The target is a cupin domain-containing protein from Phyllobacteriaceae.

Target sequence: MRRLSAPRGDAIPNNDRYPALVYPGVLGGANAPADIHALYARNGWGGGWTWEVFPFHHFHPDAFEALAVASGSARLMLGGPQGEEIDVQAGDVIVLPPGYGHRLIEKRDGFAVCGAYPAGQEDYTTLRDSDGYDDDVLAEMRRVPPPERDPIHGLPYAETA

Starting binder: SREERQRRRLAYLERRSVQHAEAAGSDDLLRAIREVMPNGTLVHQVDAMGVLLEQAEAAARAQ

In silico complex, binder last:
């Protein structure tokens, strides 16, 4: 597991309290969407969907987000333009704190991810780099409670992040 | 209700996305539009359909 950080940008705020988490290969081949969503639900993460990552830089000021790769592979940019490019493939999981930028750079082989959110954060907002952010957005981000458990191992989130 | 507003917004976005995808002659976009509806929650569906509308508009302009 890797912990990533990125500086606060002009358009993408990222998060100065919580890192992004990258779990390489953690699903161990159990990456069918139904199995991923069942795992999320056991660990208190819901509002699930199966789709892809949007091709513009965006963030959610009001939610933590889990993204589990169900199929294919992709190159993603995490943390805004001053962030980090990573390669992901089926079996990988990413967890993003509120405000952490992400976008799809390139997808291959039927790339699909399963997204989910902590209980109480399923009615999330999506903001883009073109929207920008202000102090009200930053204050909203600081009010978002961390989840009780990580989405994969069900361990206390404070011990994981 | 909020759910009713989101359903109306989704219906609007879907209609517009189909119109532009048809104008572009894009079977890939039409398939993507149809695949949003069985996946996820209203929040995700509205979000994804908004993105598909933008892609369909761009594809129609590139004709």
């Amino acid at each position: 597991m890797r912990r990533l950080s990125a500086p606060r940008g002009d358009a993408i705020p990222n998060n100065d309290r919580y890192p992004a988490l990258v779990y390489p290969g953690v699903l161990g081949g159990a990456n069918a969407p139904a199995d991923i969503h069942a795992l999320y639900a056991r660990n208190g993460w819901g509002g699930g969907w199966t789709w892809e990552v949007f091709p513009f830089h965006h963030f959610h000021p009001d939610a933590f987000e889990a993204l589990a790769v169900a199929s294919g592979s992709a190159r993603l940019m995490l943390g805004g333009p001053q962030g980090e490019e990573i390669d992901v493939q089926a079996g990988d999981v990413i967890v993003l704190p509120p405000g952490y930028g992400h976008r799809l750079i390139e997808k291959r082989d039927g790339f699909a991810v399963c997204g989910a959110y902590p209980a109480g954060q399923e009615d999330y907002t999506t903001l883009r780099d073109s929207d920008g952010y202000d102090d009200d957005v930053l204050a909203e981000m600081r009010r978002v409670p961390p989840p009780e458990r990580d989405p994969i191992h069900g361990l206390p989130y404070a011990e994981t992040a | 209700s909020r759910e009713e507003r989101q359903r109306r917004r989704l219906a609007y976005l879907e209609r517009r996305s189909v119109q532009h995808a048809e104008a572009a002659g894009s079977d890939d976009l039409l398939r993507a539009i149809r695949e949003v509806m069985p996946n996820g929650t209203l929040v995700h569906q509205v979000d994804a359909m908004g993105v598909l509308l933008e892609q369909a508009e761009a594809a129609a302009r590139a004709q």

All structures and binding effects described here come from computation, not from measurement.

The first mutant, E35A with E54Q, was predicted to bind more weakly than the starting design, which remained the template. Binder E35 had only grazed target W51, but E54 had formed a salt bridge with target R128. Neutral Q54 hardly reached that arginine, so the lost charge pair was the likelier cause.

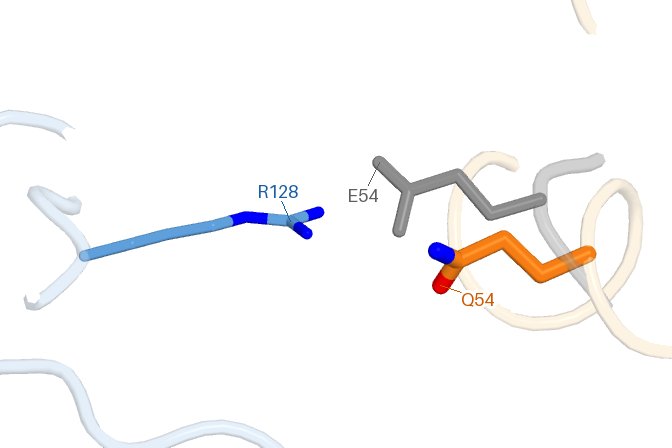
E54Q is shown with target R128, the old side chain in gray, the new one in orange and the target in blue. In every panel, a dashed line is a polar contact in that particular model; only those that persist from model to model count as bonds in the text.

A48W with L52K ranked far worse. Both original residues, on binder helix 3, had rested against target W51, and the mutant could not be docked with confidence. Tryptophan may have been too bulky, or lysine's charge unsuited to the aromatic surface.

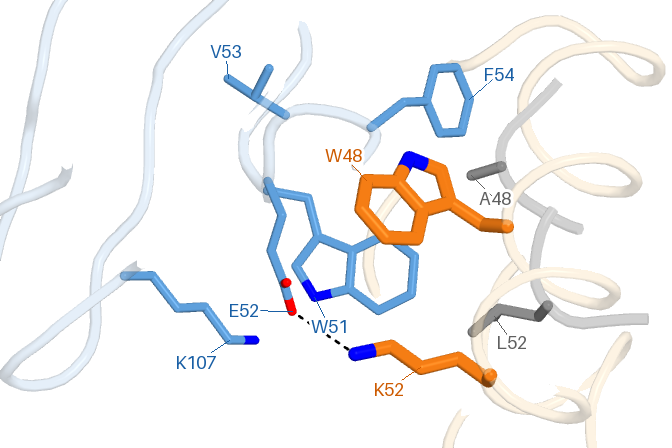
A48W and L52K are shown with target W51, V53 and F54.

V51Y with L52I was predicted to bind more tightly and became the template. Binder V51 had packed against target F54 and F56; tyrosine kept both and added P55 between them. I52 met target W51 as leucine had. The broad ring plausibly covered this nonpolar loop better than valine, though the isoleucine may also have contributed.

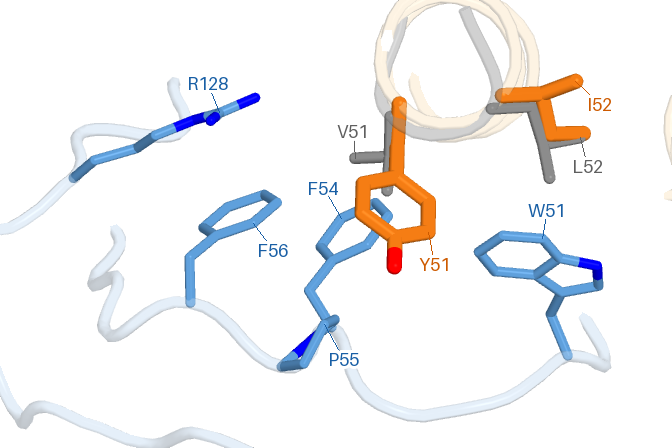
V51Y and L52I are shown with target W51, F54, P55 and F56.

Combining A48G with Y51V gave a mutant that ranked far worse, with no reliable binding mode. The edits removed the methyl group facing target W51 and the ring covering target F54, P55 and F56. Glycine may also have loosened helix 3.

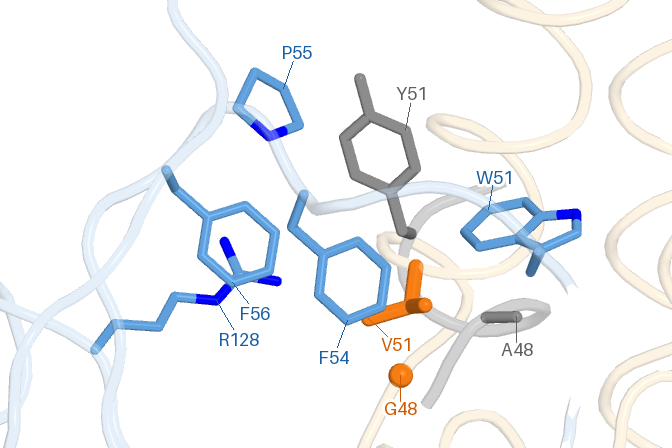
Y51V and A48G, laid onto the template's pose, are shown with target W51, F54, P55 and F56.

V36P with A48H was predicted to bind worse. H48 still lay against target W51, and binder N39 gained a contact with target W49, but both P36 and I52 lost their hold on W51. Proline could have distorted helix 2, or the larger histidine could have pushed its neighbours away.

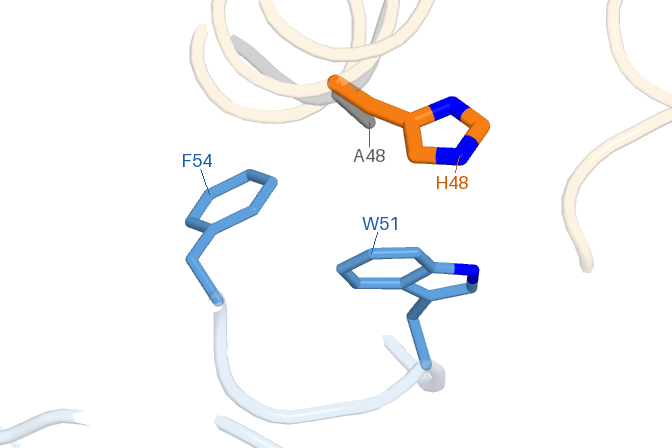
A48H is shown with target W51 and F54.

The mutant carrying V43I and Y51V ranked worse. I43 packed on target D123 and Y124 just as valine had, whereas V51 kept target F54 and F56 but gave up P55. This supported the value of tyrosine's reach, although a cost from I43 could not be excluded.

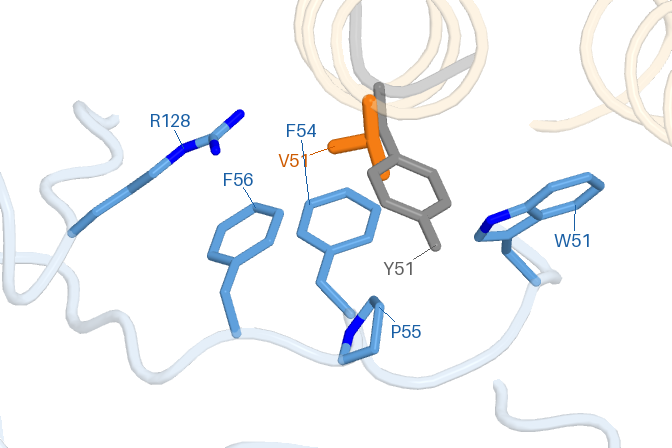
Y51V is shown with target F54, P55 and F56.

R2Y with V36I ranked about level with the template, which was kept. Y2 lost arginine's salt bridge to target D123, and I36 preserved the contact with target W51 while binder I52 slipped off it. Either these losses mattered little or something offset them.

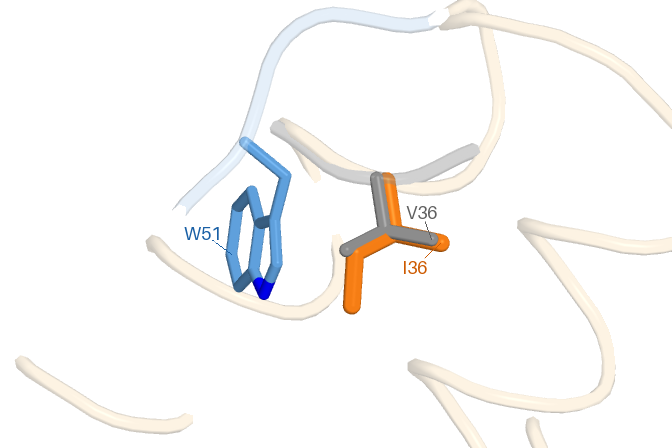
V36I is shown with target W51.

For H44L with A48M, predicted binding was much weaker, and the model found no convincing placement. Binder H44 had lain against target W49 and W51, with A48 a helical turn away. Both replacements were hydrophobic, suggesting that these tryptophans required a particular shape as well as a nonpolar partner.

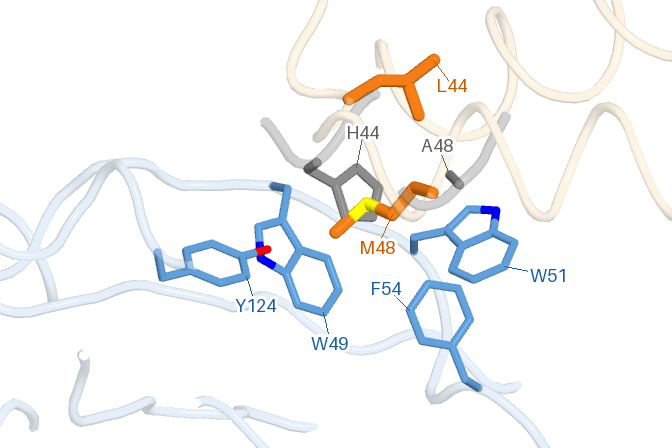
A48M and H44L are shown with target W49, W51 and F54.

I52V with E54L ranked far worse. V52 still touched target W51, but L54 made no lasting contact in place of the salt bridge to target R128. As with E54Q, removing the acid accompanied a decline, though the shorter valine may have deepened it.

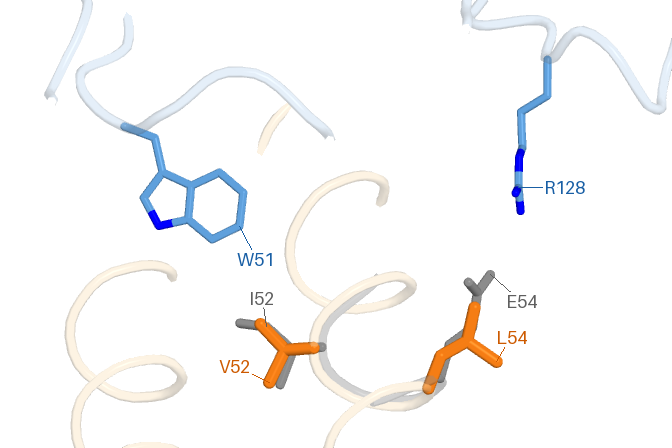
I52V and E54L are shown with target W51 and R128.

V36M with A48D was predicted to bind far more weakly, and its position on the target became uncertain. Both original side chains had packed on target W51. Burying aspartate's charge against that ring would probably be costly, but the longer methionine was not tested separately.

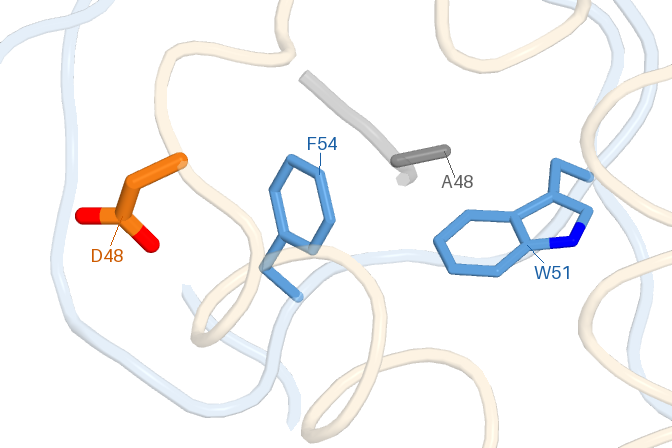
A48D, laid onto the template's pose, is shown with target W51 and F54.

The pairing of A48P and Y51R ranked far worse and yielded no trustworthy complex. Proline lacks the backbone NH that a helix relies on, while arginine put a flexible, charged chain where a ring had covered target F54, P55 and F56. Either could have disrupted the fit.

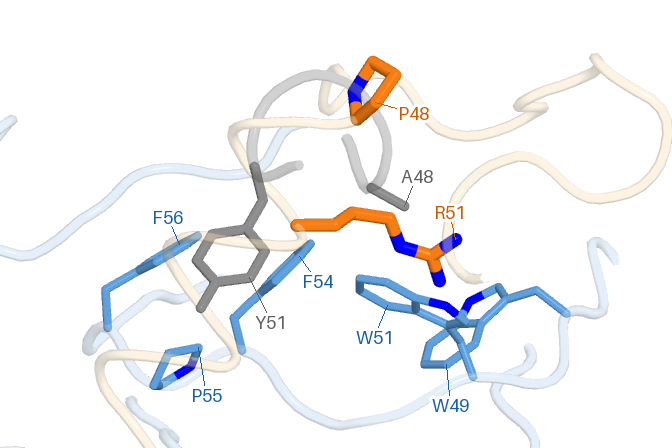
Y51R and A48P, laid onto the template's pose, are shown with target W51, F54, P55 and F56.

E3R with T41S was predicted to bind better and became the new template. Binder position 3, in helix 1, made no stable target contact before or after. In the loop preceding helix 3, S41 kept threonine's contact with target G47 and added a backbone-to-backbone hydrogen bond with target G48. Binder A48 also gained target F54. Losing threonine's methyl may have let the loop settle closer, although an indirect effect of R3 remained possible.

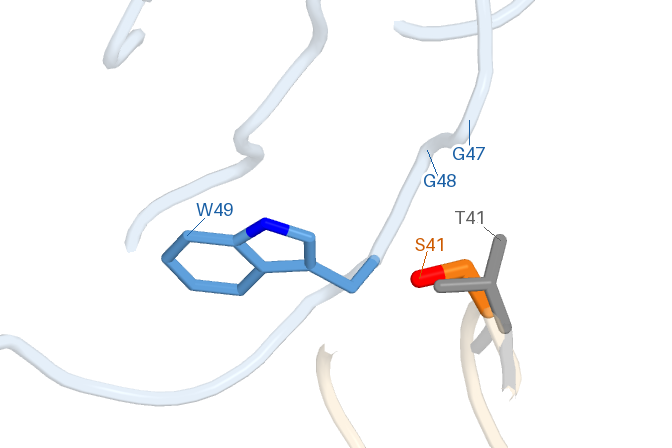
T41S is shown with target G47, G48 and W49.

Against this template, R2N with V43G ranked far worse. N2 gave up the packing and salt bridge with target D123, and G43 only brushed the target where valine had packed on D123 and Y124. Binder Q6, S41 and H44 formed new hydrogen bonds to target E122 or Y124, but S41 lost its bond to target G48, and A48 left target F54. Since R2Y had been tolerated earlier, the missing valine seemed the larger problem.

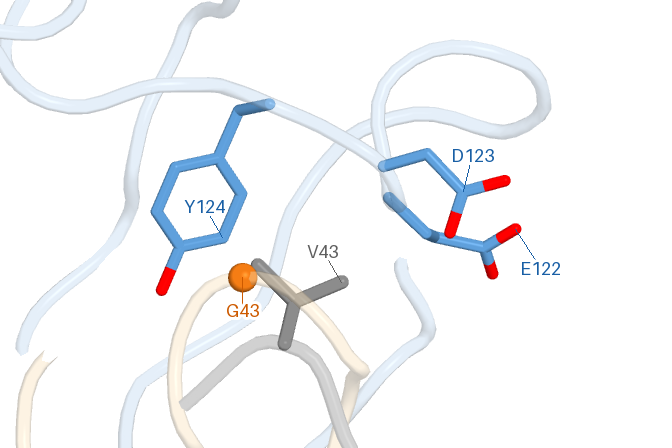
V43G is shown with target E122, D123 and Y124.

E22D with V36I left predicted binding essentially unchanged, and the template stayed. Binder position 22 had no persistent target contact with either acid, and I36 again met target W51 as valine had. Either branched residue appeared to suit that spot.

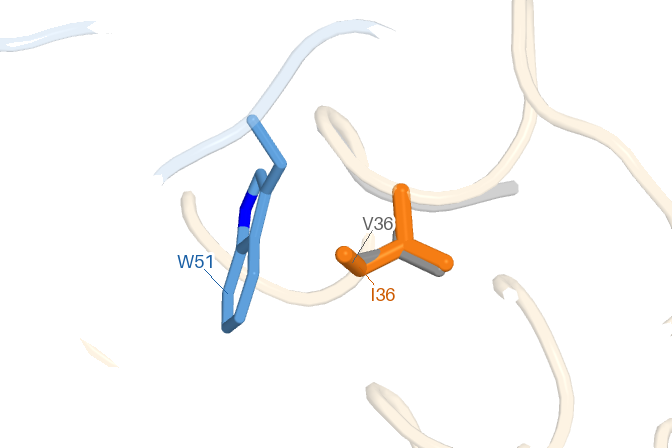
V36I is shown with target W51.

G40L with V43N was predicted to bind much worse. Binder G40 had skimmed target G48 and W49, whereas L40 packed on target W51. N43 kept target Y124 and hydrogen-bonded to D123 and the E122 backbone, while binder H44 and D47 gained packing on target F54 and T126, respectively. However, S41 lost both target G47 and G48. Replacing glycine may have reshaped the loop, or the new polar bonds may not have repaid the cost of burying asparagine.

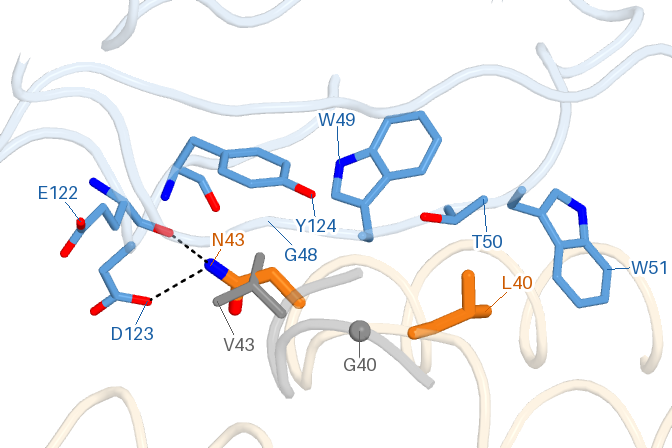
V43N and G40L are shown with target G48, W49, W51, E122, D123 and Y124.

V36I with Y51Q ranked worse. I36 still packed on target W51, while Q51 retained target P55 and F56 but lost F54. Because V36I had appeared in two neutral mutants, the loss of the ring was the probable cause.

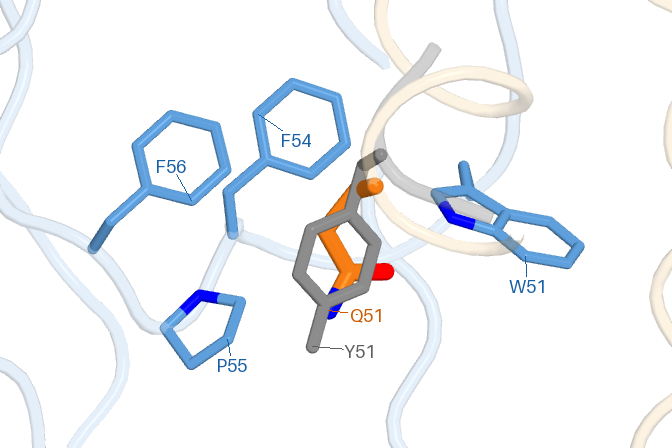
Y51Q is shown with target F54, P55 and F56.

The best design was therefore the template carrying E3R, T41S, V51Y and L52I. It was predicted to bind far more tightly than the start, with a confidently modelled interface.

Final binder: SRRERQRRRLAYLERRSVQHAEAAGSDDLLRAIREVMPNGSLVHQVDAMGYILEQAEAAARAQ

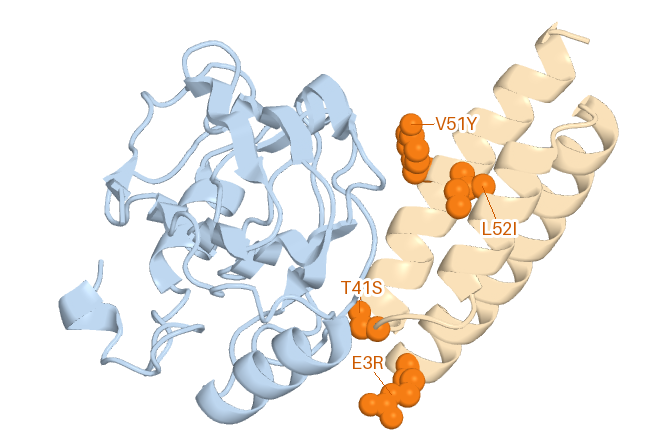
The whole final complex is shown with the target in pale blue, the binder in pale orange and the changed side chains as orange spheres.

For this target, the predictions favor a helix fitted closely against the aromatic residues W49, W51, F54 and F56. On the binder, that means tyrosine at 51 to span target F54, P55 and F56, histidine at 44 against the tryptophans, and branched nonpolar residues around target W51: valine or isoleucine at 36 and isoleucine at 52. Alanine is preferred at 48, since every mutant replacing it ranked lower, though each carried a second edit.

Around this core, the models favor binder V43 against target D123 and Y124, and a loop with G40 and S41 that can bond to the target G48 backbone. An acid at binder 54 pairs with target R128, while the salt bridge from binder R2 appears less important. Binder D47, never varied, packs on target F54 and hydrogen-bonds to T126. The predictions argue against proline or glycine in the contacting helices, bulk or charge at binder 48, neutralizing E54, and adding contacts at the expense of the loop's backbone hydrogen bond.